# Mutating a nanobody against a RelE/ParE family toxin

An aspartate sits on a helix of our target, its negative charge right beside a hydrophobic patch. The target is a RelE/ParE family toxin from a type II toxin-antitoxin system of Pseudomonadota, and the binder is a 112-residue nanobody.

Target sequence: MPHPFRINIAPLAEWTLKDIESFKSATIGAKLAAEFVDQLFLDSLAAISEDPTRYRFNHHLSQRGLSVRERLDPDSEYRMLCEFDGETIQVLMFCSMKQDFDTTLYRYQILK

Starting nanobody: EVQLVESGGGLVQAGGSLRLSCVASGITLKDRPLAWYRQPPGNERDWVATIFRETAVYADSVKGRFTVSRDNAKNTLYLQMNSLEPEDTATYYCWDYRDAIWGQGTLVTVSS

The two are predicted to dock like this:
Amino acid sequence: MPHPFRINIAPLAEWTLKDIESFKSATIGAKLAAEFVDQLFLDSLAAISEDPTRYRFNHHLSQRGLSVRERLDPDSEYRMLCEFDGETIQVLMFCSMKQDFDTTLYRYQILK
Amino acid sequence: EVQLVESGGGLVQAGGSLRLSCVASGITLKDRPLAWYRQPPGNERDWVATIFRETAVYADSVKGRFTVSRDNAKNTLYLQMNSLEPEDTATYYCWDYRDAIWGQGTLVTVSS
Repeated sequence: MPHPFRINIAPLAEWTLKDIESFKSATIGAKLAAEFVDQLFLDSLAAISEDPTRYRFNHHLSQRGLSVRERLDPDSEYRMLCEFDGETIQVLMFCSMKQDFDTTLYRYQILK
Repeated sequence: EVQLVESGGGLVQAGGSLRLSCVASGITLKDRPLAWYRQPPGNERDWVATIFRETAVYADSVKGRFTVSRDNAKNTLYLQMNSLEPEDTATYYCWDYRDAIWGQGTLVTVSS
């Protein structure tokens, strides 16, 4: 029987979702911030579970030899980073589409 | 050992309602992303709905008719299905994204 791919949610992904929720809470309140983060997370999971290979490799990370895909969510203005090895999707982190991508990755120790 | 056991399937006439249950053991469902999938006879598995915390997202084909919910005290995921159509006939599975676990499924047959 076919089934969706295994999804592993890395600690960094959970951490970055908490950071986003905290940031949004300051402007829209705790309830709406939680809904925002949940919607971003659930939309990302649904999309990558359907077909993780439709999302392009991140150009900057590819230049560094890293096979990391990204899903851009223009409605939220956030992106999700993941890896896929043919069996398992590794959800790595969430970050703003507006932030300097390389600087964000250095801060979270993805690029050294 | 982690197990998911679906129940509540059966034969129902079009326009009817049915509530499915998915009881988990060996894991705690709280704060996990969980999903319902279905496999119509002779077809591939289709995504139905995903829930995380208090937020749920649905496939277009079931929006407004199906509701996913979770009872953390009973460690149980539910799918309330209303206004059932023959096209809803399928084996329904619950899915835990973190541990990549299927249940055995519960068959729903909707007669015209």

That aspartate is target D38. Numbering runs sequentially along each chain, not by an antibody scheme. All structures and binding changes here are computed, not measured.

Mutant 1. Problem: Binder R98, in CDR3, forms a salt bridge with target E14. Does R98N impair binding? Solution: No, predicted binding is left intact. The asparagine only grazes target residues R6 to I9, so the bridge seems dispensable. The start remains the best design so far.

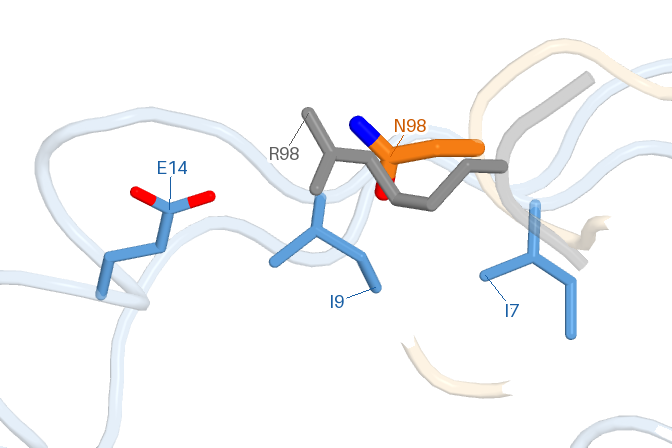
R98N near target I7, I9 and E14, with the old side chain gray, the new one orange and target residues blue. Only one of the repeated predictions is pictured each time, with dashes for its possible hydrogen bonds; a bond that most other predictions lack is treated as absent in the text.

Mutant 2. Problem: In CDR2, binder F52 rests on target D38, F41 and L42, while binder T55 touches D38 and L42 and hydrogen-bonds to D38. What does F52G+T55S+R98N do to the complex? Solution: It is predicted to weaken it. The serine still bonds to D38, but glycine hardly reaches the target. Losing the aromatic ring probably outweighs the contacts gained elsewhere.

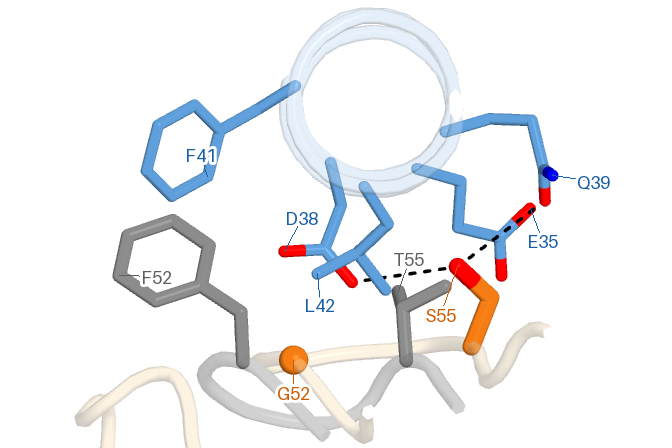
T55S and F52G near target D38, F41 and L42.

Mutant 3. Problem: Binder R53 makes salt bridges with target E21 and D38, while binder V57 and A100 touch target L42 and R6, respectively. Does R53K+V57Q+A100Y improve binding, or is it a liability? Solution: It's a predicted liability. The nanobody cannot be placed reliably, so no contacts explain the loss.

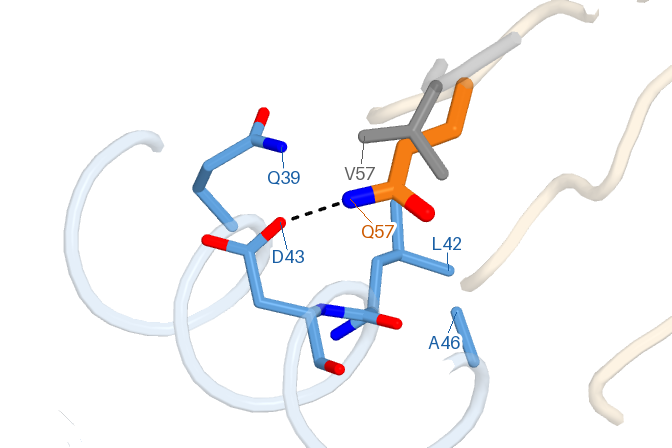
V57Q near target Q39, L42, D43 and A46.

Mutant 4. Problem: Binder P33, in CDR1, lies against target F41 and L45, while binder T55 and R98 hold target D38 and E14. Does binding go down after P33F+T55Y+R98L? Solution: Yes, predicted binding falls sharply, and no dependable arrangement emerges. The new rings may crowd the interface, though no single mutation can be blamed.

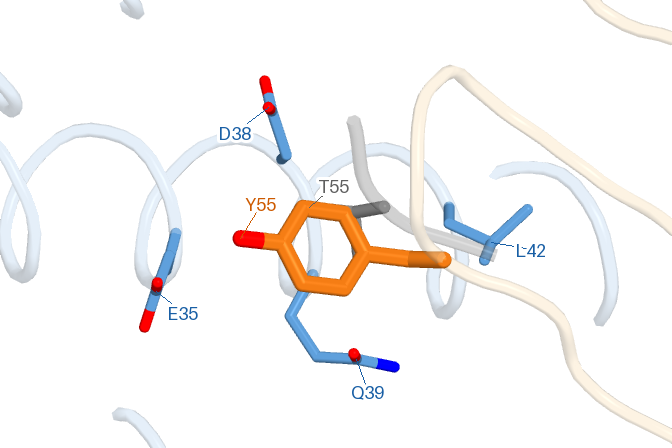
T55Y near target E35, D38, Q39 and L42.

Mutant 5. Problem: Binder R53, T55 and V57 together cover target E21, D38 and L42. Before R53K+T55S+V57I goes on an order sheet, does it hurt binding? Solution: Yes, predicted binding suffers, and the placement is uncertain. R53K, shared with mutant 3, is a suspect, since lysine may not span two carboxylates as arginine can.

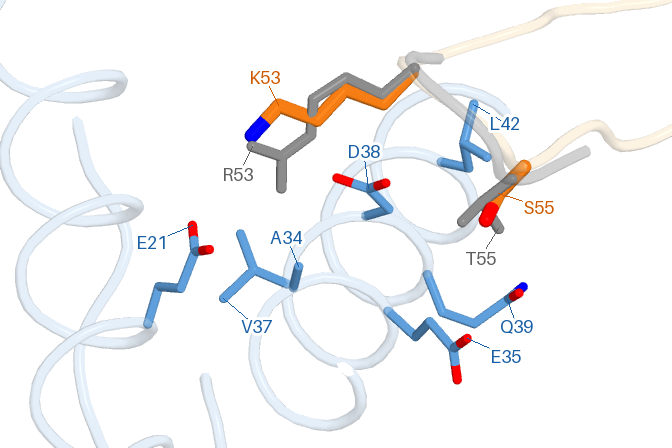
T55S and R53K near target E21, D38 and L42.

Mutant 6. Problem: Binder V57, R98 and A100 meet target L42, E14 and R6, respectively. Does V57L+R98N+A100Q impair binding? Solution: No, modelled binding holds, and the start stays in place. Leucine keeps the L42 contact and glutamine bonds to the R6 backbone, perhaps offsetting the backbone hydrogen bonds lost by binder Y97 and D99.

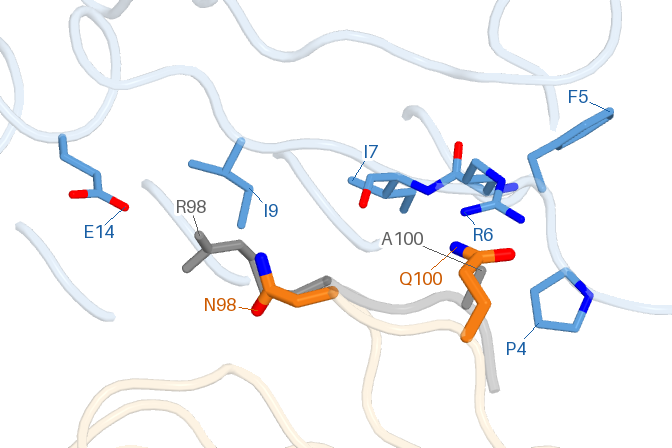
A100Q and R98N near target R6, I7 and E14.

Mutant 7. Problem: Binder F52 and V57 cover the target's hydrophobic patch, and binder R53 pairs with target E21 and D38. What does F52E+R53Y+V57K do to the complex? Solution: The prediction is much weaker, with no trustworthy structure. Burying charges on the patch while removing the acids' positive partner is a plausible cause.

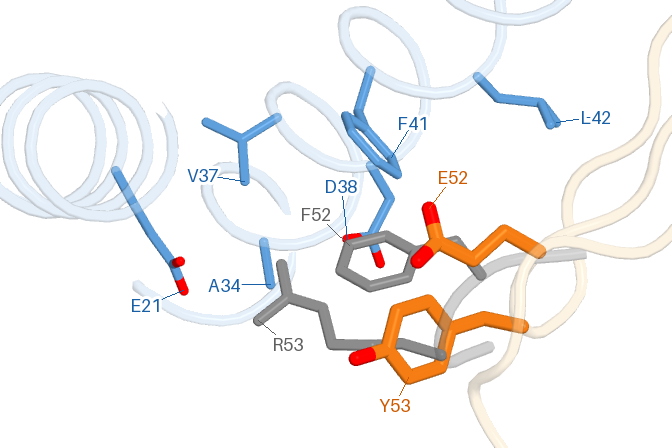
F52E and R53Y near target E21, D38, F41 and L42.

Mutant 8. Problem: Binder F52 sits on target D38, F41 and L42, with binder T55 and R98 bonded to target D38 and E14. Is F52W+T55S+R98N an improvement or a liability? Solution: It improves predicted binding greatly and becomes the best design so far. Tryptophan keeps the old contacts and reaches target V37, serine holds D38, and the asparagine's backbone bonds to target R6. The larger ring probably covers the helix more fully.

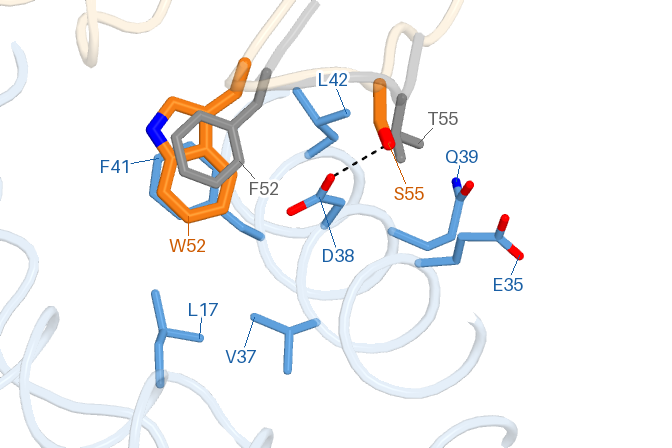
F52W and T55S near target V37, D38, F41 and L42.

Mutant 9. Problem: Binder W52 now spans target V37, D38, F41 and L42. Does binding drop after W52F? Solution: Yes, predicted binding drops steeply. The V37 contact disappears, as does the backbone bond between binder Y97 and target I7. This single reversal shows that the previous gain depends on tryptophan, which stays.

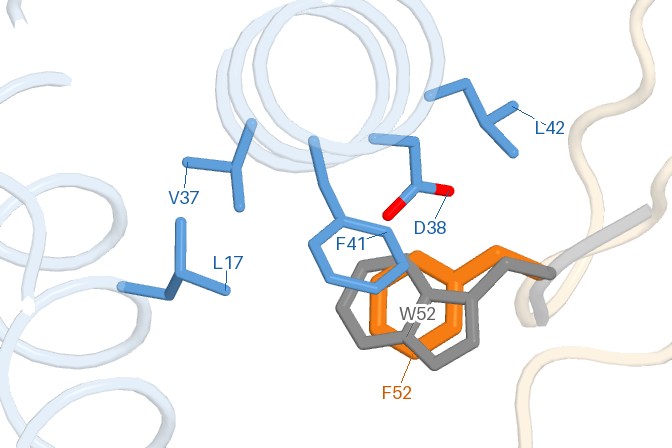
W52F near target L17, V37, D38, F41 and L42.

Mutant 10. Problem: Binder S55 nestles against target D38 and hydrogen-bonds to it. Would S55L hurt binding? Solution: Yes, computed binding suffers badly. Leucine touches target D38 and Q39, but the hydrogen bond is gone, and binder R53 loses its bridge to target E21. A bulky nonpolar group appears to disrupt this polar network.

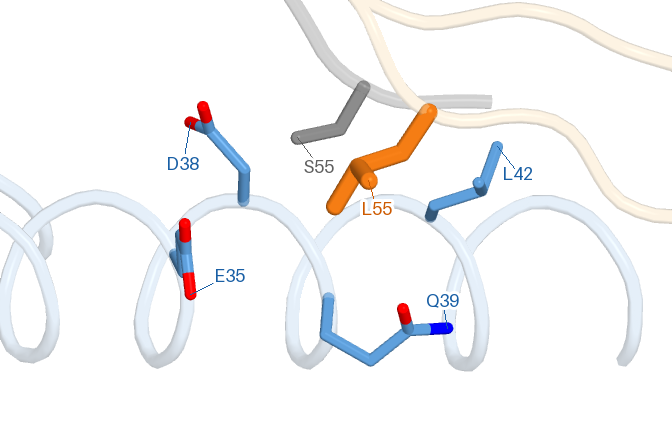
S55L near target E35, D38, Q39 and L42.

Mutant 11. Problem: Binder V57 leans on target L42. Does V57I impair binding? Solution: No, it improves predicted binding and is carried forward. Isoleucine has the same partner, so the contacts alone don't explain the gain, though its extra carbon may fit more snugly.

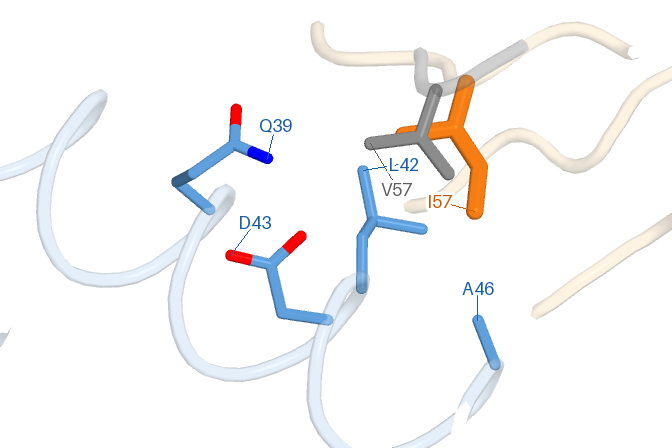
V57I near target Q39, L42, D43 and A46.

Mutant 12. Problem: Binder I51 only brushes target L42. What does I51P do to the strength of the complex? Solution: It weakens the modelled complex severely, leaving no reliable placement. Proline restricts the backbone and lacks an amide hydrogen, so it may distort the support for binder W52 and R53.

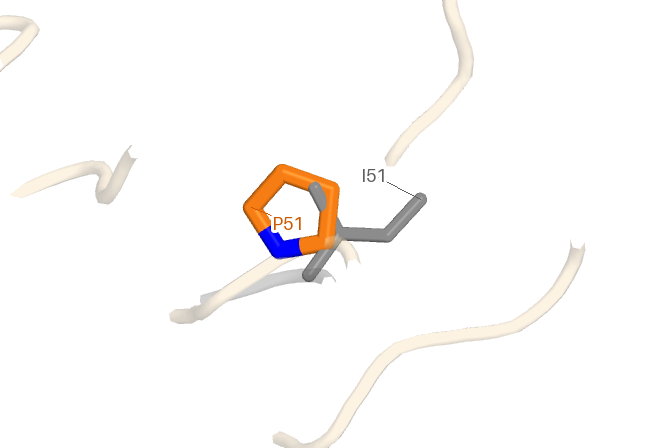
I51P, with no target residue close enough to be drawn.

Mutant 13. Problem: Binder P33 touches target F41, while its neighbours R32 and L34 make no lasting target contact. Does R32H+P33T+L34I help, or is it a liability? Solution: It improves predicted binding, and all three mutations join the best design so far. Threonine merely skims target I7, I9, F41 and L45. Elsewhere, binder Y37 bonds to the backbone of target P2, binder T50 meets target L42, and the backbone of binder E54 bonds to target D38. Together, the mutations may let the nanobody settle better.

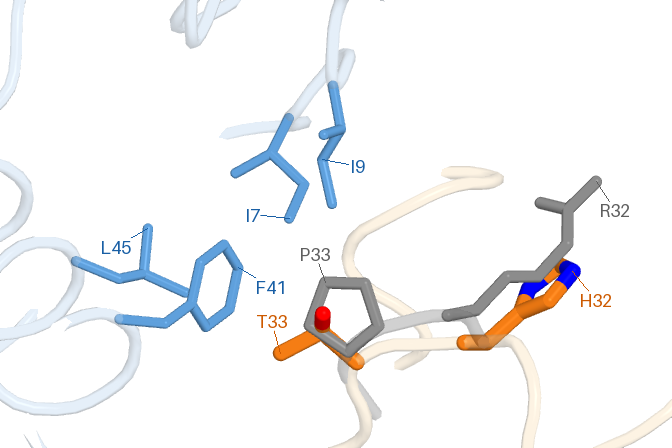
P33T and R32H with target I7, I9, F41 and L45.

Mutant 14. Problem: Binder W52 now reaches target L17 as well as V37, D38, F41 and L42. Does binding go down after W52F in this background? Solution: No, predicted binding stays about level, and tryptophan is kept. Phenylalanine misses L17 and V37, and binder S55 loses its backbone bond to D38, so the contacts don't explain the contrast with mutant 9. The intervening mutations may have eased the reliance on tryptophan.

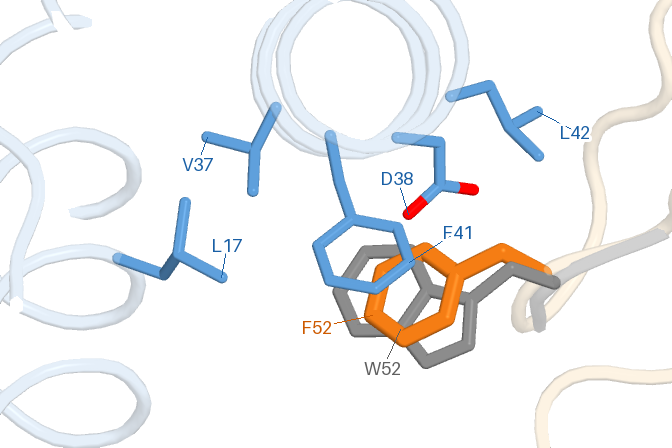
W52F beside target L17, V37, D38, F41 and L42.

Mutant 15. Problem: Binder T50 and W95 contact target L42 and P4, respectively. Binder Y97 lies on target I7 and L45 and pairs backbones with I7. Before ordering T50V+W95L+Y97L, should we expect it to hurt? Solution: Yes, predicted binding suffers. Valine touches target M1 and L42, both leucines meet P4, and the I7 contacts survive, but position 97 lets go of L45. The smaller side chains may fill this region less well, though none is tested alone.

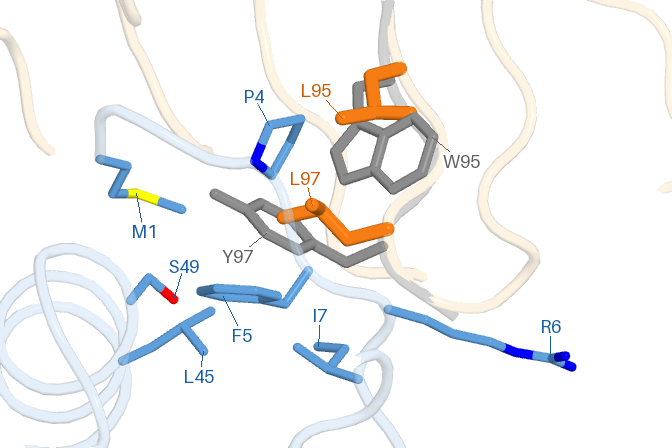
Y97L and W95L near target P4, I7 and L45.

Mutant 16. Problem: Binder I51 grazes target L42, binder Y97 covers target I7 and L45, and binder A100 touches target R6. Does I51Y+Y97G+A100G impair binding? Solution: No, predicted binding is about the same, and the mutations are not kept. The new residues at 51 and 100 make only faint contact, but G97 preserves the backbone bond to I7. Binder W95 gains target F5 and I7, possibly making up for the missing ring and some lost CDR2 contacts.

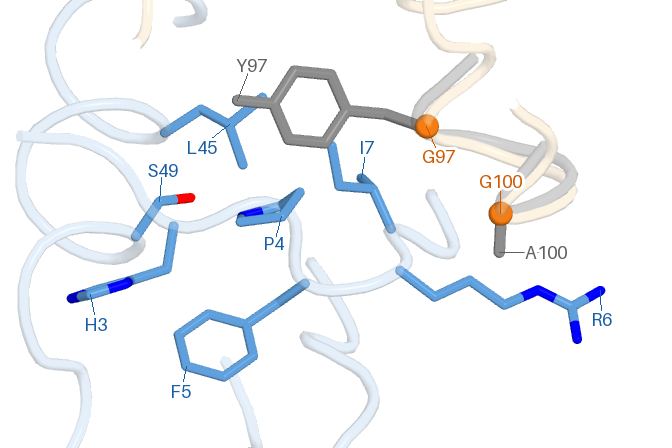
Y97G and A100G near target F5, R6, I7 and L45.

Mutant 17. Problem: Binder T33 lightly touches target I7, I9, F41 and L45, while binder E54 and S55 hydrogen-bond to target D38. What does T33R+E54M+S55T do to the complex? Solution: It is predicted to weaken it greatly. Arginine bridges to target E14 and threonine still bonds to D38, but the nanobody shifts and the backbone bonds from positions 54 and 55 vanish. The new bridge may pull it out of a better fit.

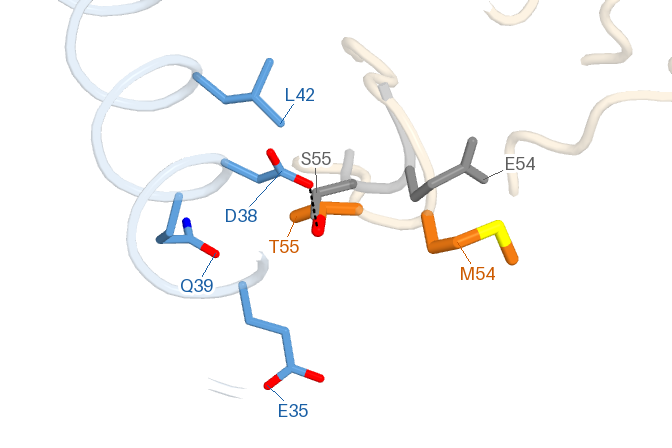
S55T and E54M near target E35, D38, Q39 and L42.

The best design overall is mutant 13, which carries R32H+P33T+L34I+F52W+T55S+V57I+R98N. It is predicted to bind far better than the start, with a confidently modelled interface.

Final nanobody: EVQLVESGGGLVQAGGSLRLSCVASGITLKDHTIAWYRQPPGNERDWVATIWRESAIYADSVKGRFTVSRDNAKNTLYLQMNSLEPEDTATYYCWDYNDAIWGQGTLVTVSS

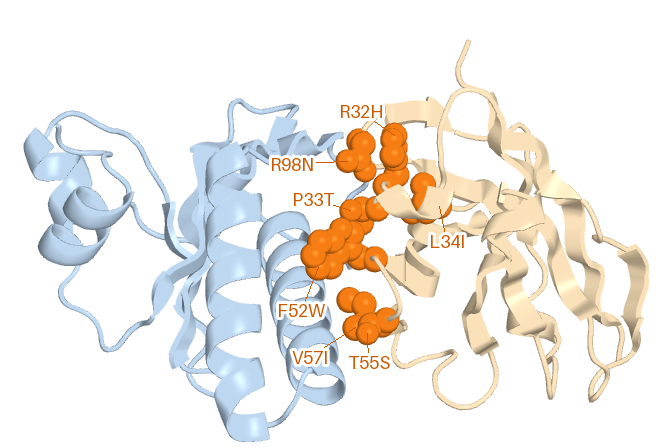
The final complex, with the target pale blue, the binder pale orange and side chains that differ from the start as orange spheres.

So what does this target want? The predictions favor a CDR2 that surrounds target D38 with polar partners and covers the hydrophobic patch beside it. On the binder, that means arginine at 53, a small hydrogen-bonding residue such as serine at 55, isoleucine at 57 and an aromatic ring at 52. Tryptophan is the safer ring, although phenylalanine does about as well once I57 and the favored CDR1 trio of H32, T33 and I34 are present.

Near the target's N-terminus, the predictions favor binder aromatics Y37, W95 and W102 around target P4, with backbone hydrogen bonds from binder positions 97 and 98 to target I7 and R6. The side chains at 97, 98 and 100 look more negotiable.

They disfavor proline at binder position 51 and leucine at 55. With less certainty, because the mutations came in groups, they also argue against replacing R53, stripping the ring from 52 or 95, and putting a large side chain at 33.